Engineer: The target is an antibiotic biosynthesis monooxygenase from Oxalobacteraceae.

Target sequence: MKDLIVVATITAKEGHEVLVREALEKVVPPSRAEAGCLRYDLHIDLGNHASFVMLEAWRDEAALAEHETTPHFLELVKTVGGKADIQVLKLNQVSLG

Starting minibinder: GSARSYSSAEDERNYRVIKAYLEKLLEDADEDSEEALEFTVDFMLMRTGSKEIAEKILDRLATDENRERVEKILKRIRQ

Predicted structure:
Amino acid sequence: MKDLIVVATITAKEGHEVLVREALEKVVPPSRAEAGCLRYDLHIDLGNHASFVMLEAWRDEAALAEHETTPHFLELVKTVGGKADIQVLKLNQVSLG
Amino acid sequence: GSARSYSSAEDERNYRVIKAYLEKLLEDADEDSEEALEFTVDFMLMRTGSKEIAEKILDRLATDENRERVEKILKRIRQ
Repeated sequence: MKDLIVVATITAKEGHEVLVREALEKVVPPSRAEAGCLRYDLHIDLGNHASFVMLEAWRDEAALAEHETTPHFLELVKTVGGKADIQVLKLNQVSLG
Repeated sequence: GSARSYSSAEDERNYRVIKAYLEKLLEDADEDSEEALEFTVDFMLMRTGSKEIAEKILDRLATDENRERVEKILKRIRQ
């Protein structure tokens, strides 16, 4: 019933760690400014420092789709494309009352 | 015509996202590298979850001017 939760794991390929990290850092403020964005938080995987996790929350799938057409998102994808492995989970939070 | 226009809101959202990405990629004519093609395929499959849907979107996007690049992407999807 609630928000759309996204967990994106981005693992930089060898030699691209700084580029990928910087691109991910730059996308955070404009993503947080989107009306449909409820959370957009960047994390480093303690088990693999070349791997990052973005924890996101969106009002619905339409809000996420709007995010994916913004200039800041498209700049991120173009910048890291081919230089990182990306996995995305779209989740519904389990309601516990 | 008999074109399918309103069959799925999800299909239209996927089309808009992928179209925006491909237009951004095409702004840089030097981005025909194998790395860019591989990522484009991965992005489309991650977004759509289906090779068939990704192919349909590429059919909608194909023009005389981008046909060669679209065919490169299609060949990669079918591997």

Analyst: All structures and outcomes here are computed, and none has been confirmed by experiment.

Engineer: The first mutant is Arg16Glu+Lys24Glu+Phe43Ile+Arg47Leu. The binder's Lys24 and Arg47 form salt bridges with the target's Glu75 and Glu68, while Arg16 grazes target Thr69 and Phe43 grazes target Val77. What happens?

Analyst: Predicted binding is weaker, with no reliable pose, so the starting design remains the incumbent. Losing positive charges beside target glutamates may hurt, but no edit is isolated.

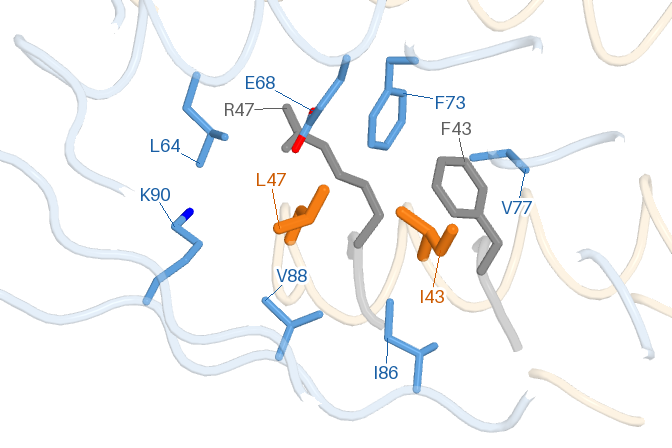
Arg47Leu and Phe43Ile near target Glu68, Phe73, Val77 and Ile86, with old side chains gray, new ones orange and target residues blue. In every panel, a dashed line is a polar contact in that particular model; the text counts only contacts that most of the models share.

Engineer: What about Arg13Val+Asp28Ile+Glu35Leu? Arg13 rests on target Ala65, the loop residue Asp28 pairs with target Lys78, and Glu35 brushes target Gly82.

Analyst: This mutant is less likely to bind, by the model, and is dropped. It finds no dependable placement, leaving the cause unclear.

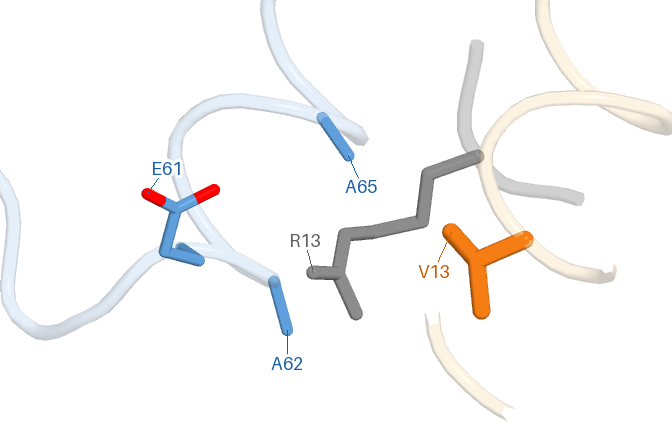
Arg13Val beside target Glu61, Ala62 and Ala65.

Engineer: Tyr21Val alters the binder's first helix, where the tyrosine lies against target Leu74 and Val77.

Analyst: It is predicted to boost binding and becomes the incumbent. Valine only skims those residues, plus target Glu68 and Phe73. A smaller side chain may let the binder settle more comfortably against this target helix.

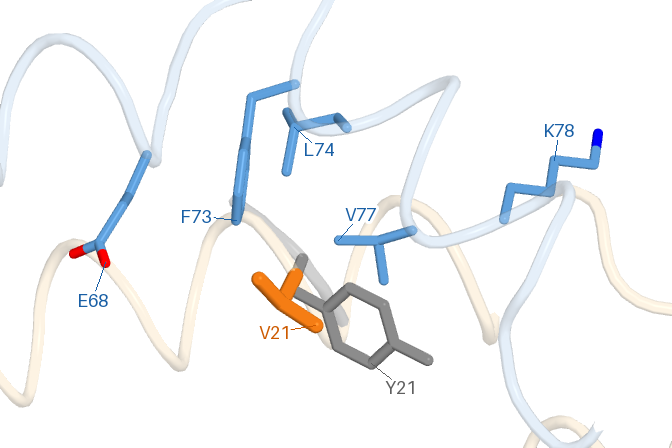
Tyr21Val facing target Glu68, Phe73, Leu74 and Val77.

Engineer: And Glu35Met, in the second helix? The glutamate sits against target Gly82, and their backbones share a hydrogen bond.

Analyst: Predicted binding is stronger, so it carries forward. Methionine still leans on Gly82, without the hydrogen bond. The contacts don't explain the gain.

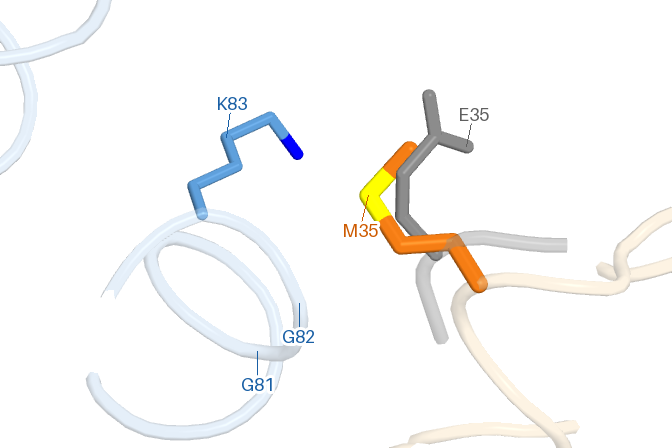
Glu35Met beside target Gly81, Gly82 and Lys83.

Engineer: How does Asp28Gly+Glu31Pro+Met46Ala fare? Asp28 bridges to target Lys78, Glu31 has no lasting target contact, and Met46 meets target Val88.

Analyst: It is expected to be a much stronger binder and takes over. Gly28 gives up the salt bridge, Pro31 stays clear of the target, and Ala46 still meets Val88. The binder's Arg16 now hydrogen-bonds to target Thr69. Glycine and proline may reshape the loop between the helices, or alanine may allow a closer approach, but the credit is shared.

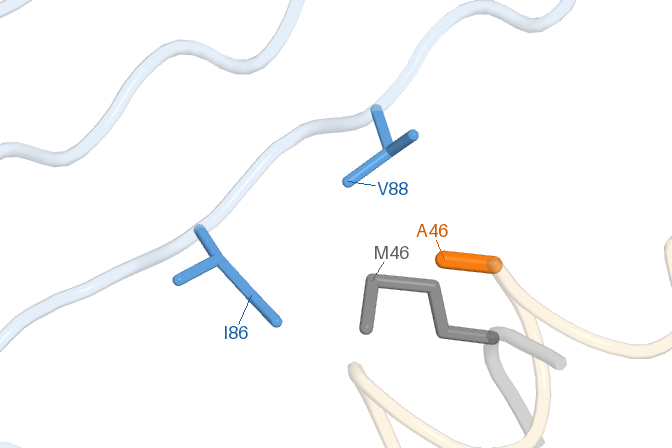
Met46Ala next to target Ile86 and Val88.

Engineer: Ala20Pro changes a first-helix residue that nestles against target Leu74.

Analyst: It is predicted to diminish binding sharply, and alanine stays. No credible pose emerges. Proline lacks the backbone hydrogen a helix needs, so it probably distorts this contact surface.

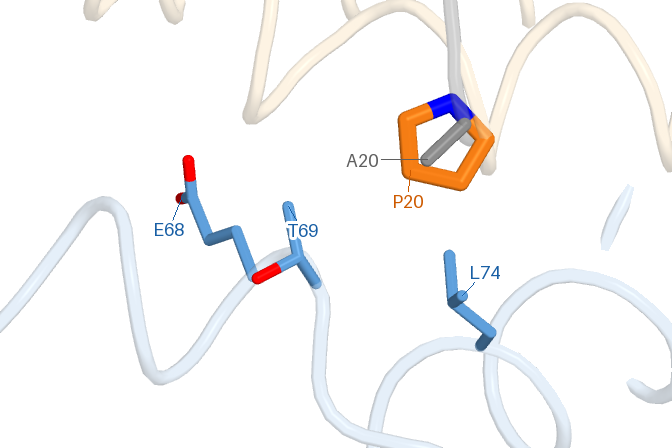
Ala20Pro laid onto the earlier pose, near target Glu68, Thr69 and Leu74.

Engineer: What does Lys24Ala do? The lysine lies across target Leu74, Glu75 and Lys78, forming a salt bridge with Glu75.

Analyst: Predicted binding is weaker, so the incumbent holds. Alanine reaches only Leu74. The lost bridge and packing plausibly cost something in this setting.

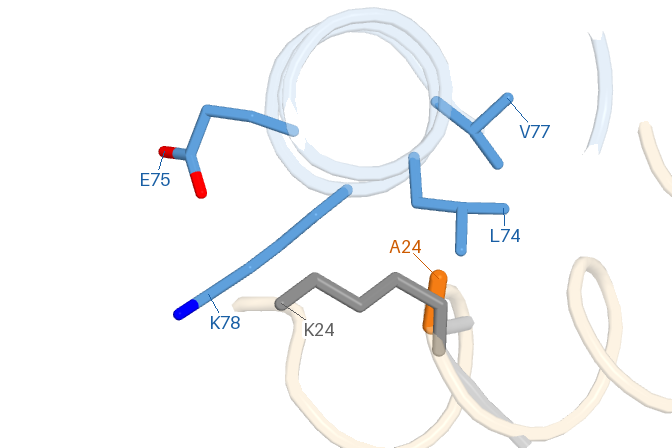
Lys24Ala opposite target Leu74, Glu75 and Lys78.

Engineer: Now Phe43Asn, where the second helix sets a ring against target Phe73 and Ile86.

Analyst: The mutant is far less likely to bind, by the model, and is discarded. Its placement is unreliable, probably because a small polar amide cannot cover that hydrophobic patch.

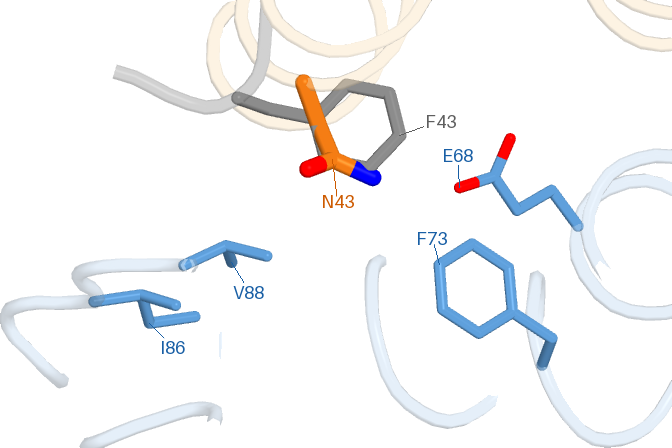
Phe43Asn facing target Phe73, Ile86 and Val88.

Engineer: And Ala36Thr? The alanine only just reaches target Gly82.

Analyst: This is expected to be a stronger binder and is the new incumbent. Threonine lightly touches target Gly81 as well, and the binder's Arg13 and Arg16 gain salt bridges to target Glu61 and Glu66. A small shift in seating may matter more than the local contact.

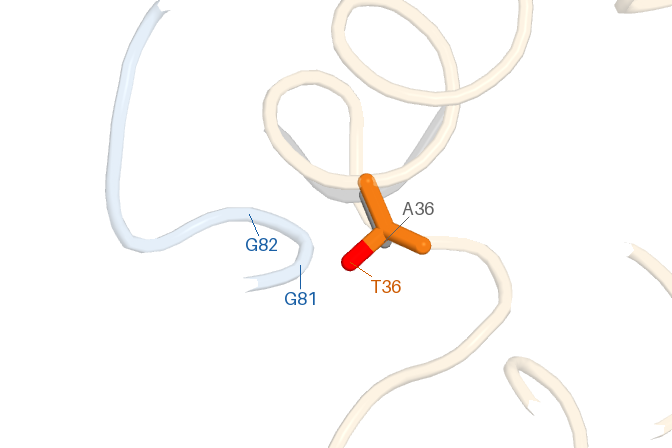
Ala36Thr beside target Gly81 and Gly82.

Engineer: Consider Thr36Asn+Glu38Lys+Asp42Leu. Thr36 skims those target glycines, Glu38 pairs with target Lys13 while close to target Asp85, and Asp42 rests on target Ile86.

Analyst: Predicted binding is much weaker, and none of it is kept. Lys38 trades the Lys13 bridge for one with Asp85, Asn36 presses on Gly81, and Leu42 hardly reaches Ile86. The binder's Phe39 loses target Val80 and Gly81, which suggests the second helix sits less well.

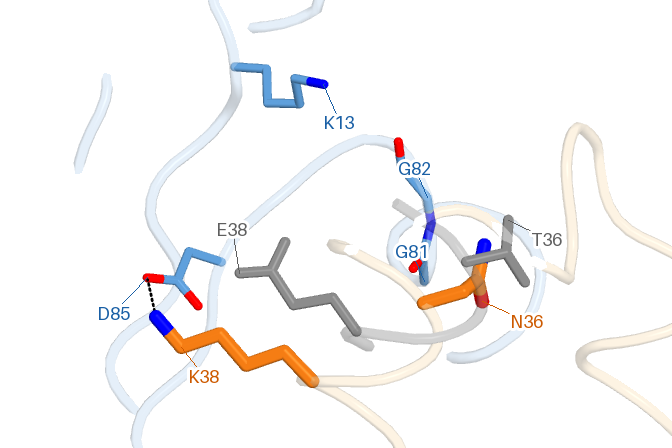
Glu38Lys and Thr36Asn near target Lys13, Gly81, Gly82 and Asp85.

Engineer: Met35Glu restores the original residue. Methionine currently contacts target Lys13 and Gly82.

Analyst: Predicted binding is about the same, so methionine stays. Glutamate keeps both contacts. Methionine's earlier advantage apparently depends on the surrounding design.

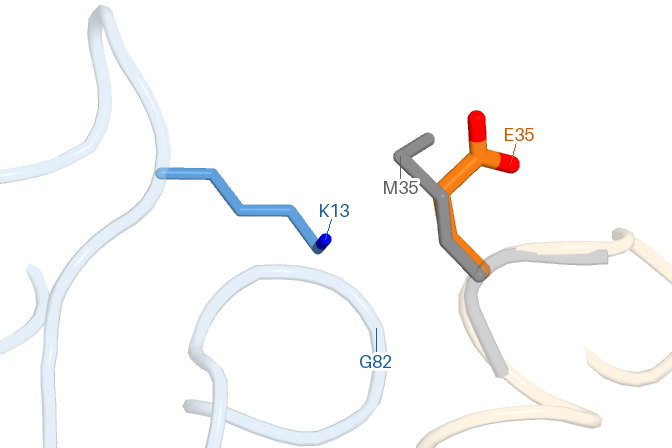
Met35Glu beside target Lys13 and Gly82.

Engineer: What about Ala20Pro on this incumbent, with the alanine still against target Leu74?

Analyst: It is again expected to be a far weaker binder and is rejected. The absence of a trustworthy pose again fits a disrupted helix.

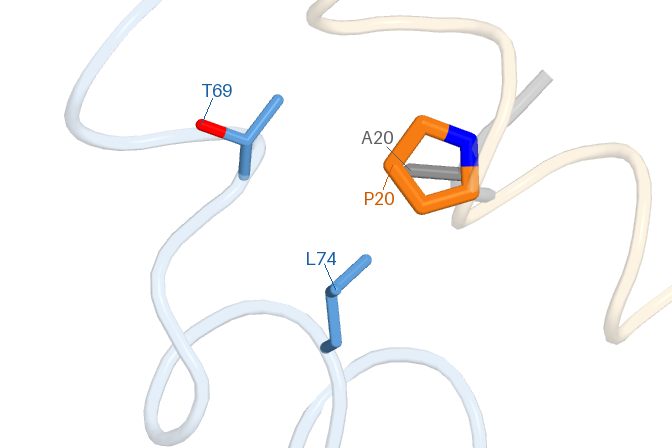
Ala20Pro laid onto the earlier pose, near target Thr69 and Leu74.

Engineer: Take Val17Ile+Lys24Tyr+Phe39Asp. Val17 meets target Ala65, Glu68 and Thr69, Lys24 bridges to target Glu75, and Phe39 covers target Val80, Gly81 and Ile86.

Analyst: Together they are predicted to diminish binding greatly, so the incumbent stands. No convincing complex forms. Putting a charge on a hydrophobic patch makes Phe39Asp a suspect, though the other edits may contribute.

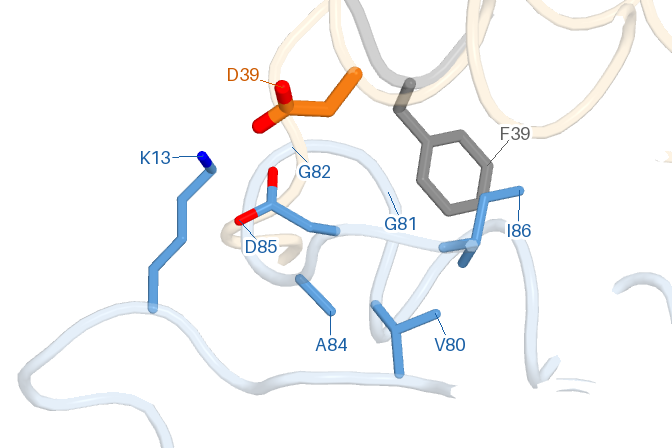
Phe39Asp laid onto the earlier pose, near target Val80, Gly81, Asp85 and Ile86.

Engineer: How about Lys24Ala+Glu27Gly+Met35Asp+Met44Ile? Lys24 and Glu27 pair with target Glu75 and Lys78 respectively, Met35 touches target Lys13 and Gly82, and Met44 has no consistent target contact.

Analyst: It is more likely to bind, by the model, and becomes the incumbent. Both of those salt bridges go, Ala24 keeps Leu74, and Asp35 gains a bridge to Lys13. Ile44 stays off the target. Since Lys24Ala alone is unfavorable earlier, the other changes presumably offset it or alter its surroundings.

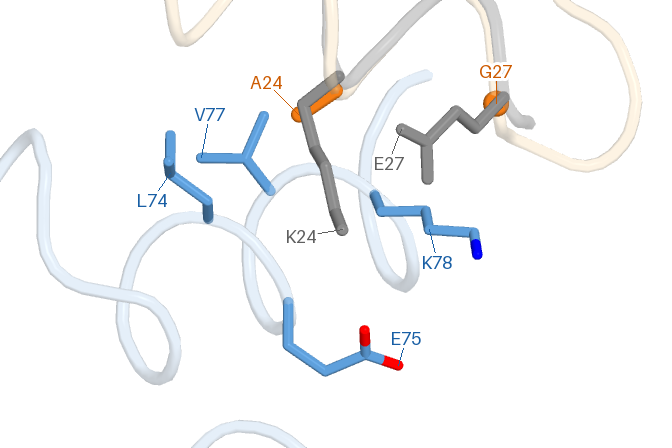
Lys24Ala and Glu27Gly opposite target Leu74, Glu75 and Lys78.

Engineer: Asp42Ser replaces a second-helix residue lying against target Ile86.

Analyst: Predicted binding is essentially unchanged, and aspartate remains. Serine makes the same contact, so the charge seems dispensable.

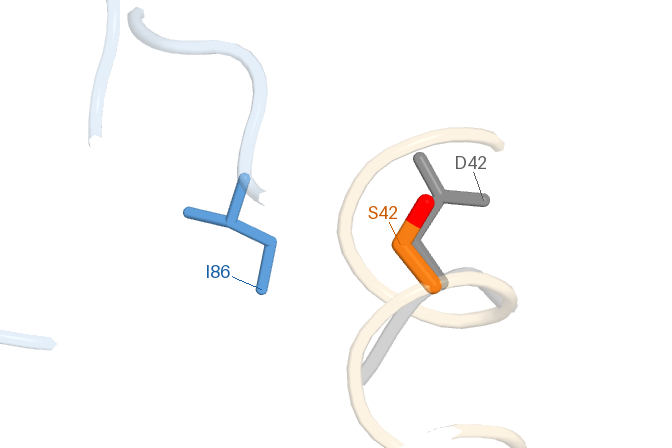
Asp42Ser beside target Ile86.

Engineer: And Asp35Ser? The aspartate touches target Gly82 and forms that bridge with target Lys13.

Analyst: The mutant is about as likely to bind, by the model, so the incumbent stays. Serine keeps both neighbors and swaps the bridge for a hydrogen bond to Gly82's backbone. This position appears tolerant.

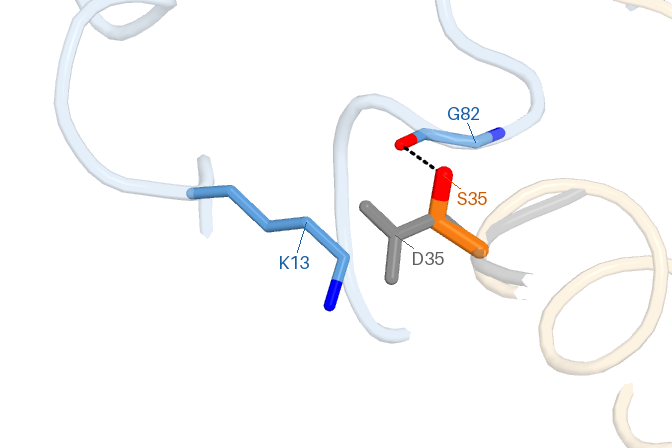
Asp35Ser beside target Lys13 and Gly82.

Engineer: Which design is best overall?

Analyst: The one carrying Tyr21Val+Lys24Ala+Glu27Gly+Asp28Gly+Glu31Pro+Glu35Asp+Ala36Thr+Met44Ile+Met46Ala. It has a confidently modelled interface and is expected to be a much stronger binder than the start.

Its sequence: GSARSYSSAEDERNYRVIKAVLEALLGGADPDSEDTLEFTVDFILARTGSKEIAEKILDRLATDENRERVEKILKRIRQ

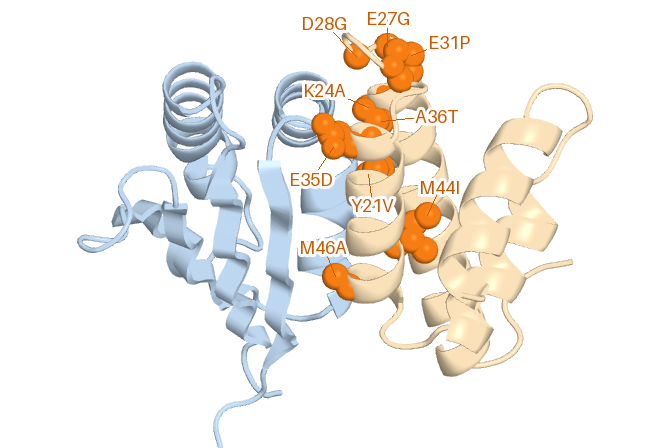
The whole final complex, with the target pale blue, the binder pale orange and side chains that differ from the start as orange spheres.

Engineer: So what does this target want from a binder?

Analyst: The predictions favor a hydrophobic center with charged edges. The binder's Phe43 covers target Phe73 and Ile86, and its Phe39 covers target Val80, Gly81 and Ile86. Compact nonpolar residues line the rest: Val17 on target Ala65 and Glu68, Ala20 and Ala24 on target Leu74, and Ala46 on target Val88, with Leu25 reaching target Val77. Valine is preferred to tyrosine at binder position 21, and threonine to alanine at 36.

The binder's Arg13, Arg16 and Arg47 face the target's acidic stretch of Glu61, Glu66 and Glu68, though none is tested alone. Binder positions 35 and 42 accept serine, and the best design needs no salt bridge to target Glu75 or Lys78. The predictions argue against proline at binder position 20 and a small polar residue at 43, and less certainly against a charge at 39.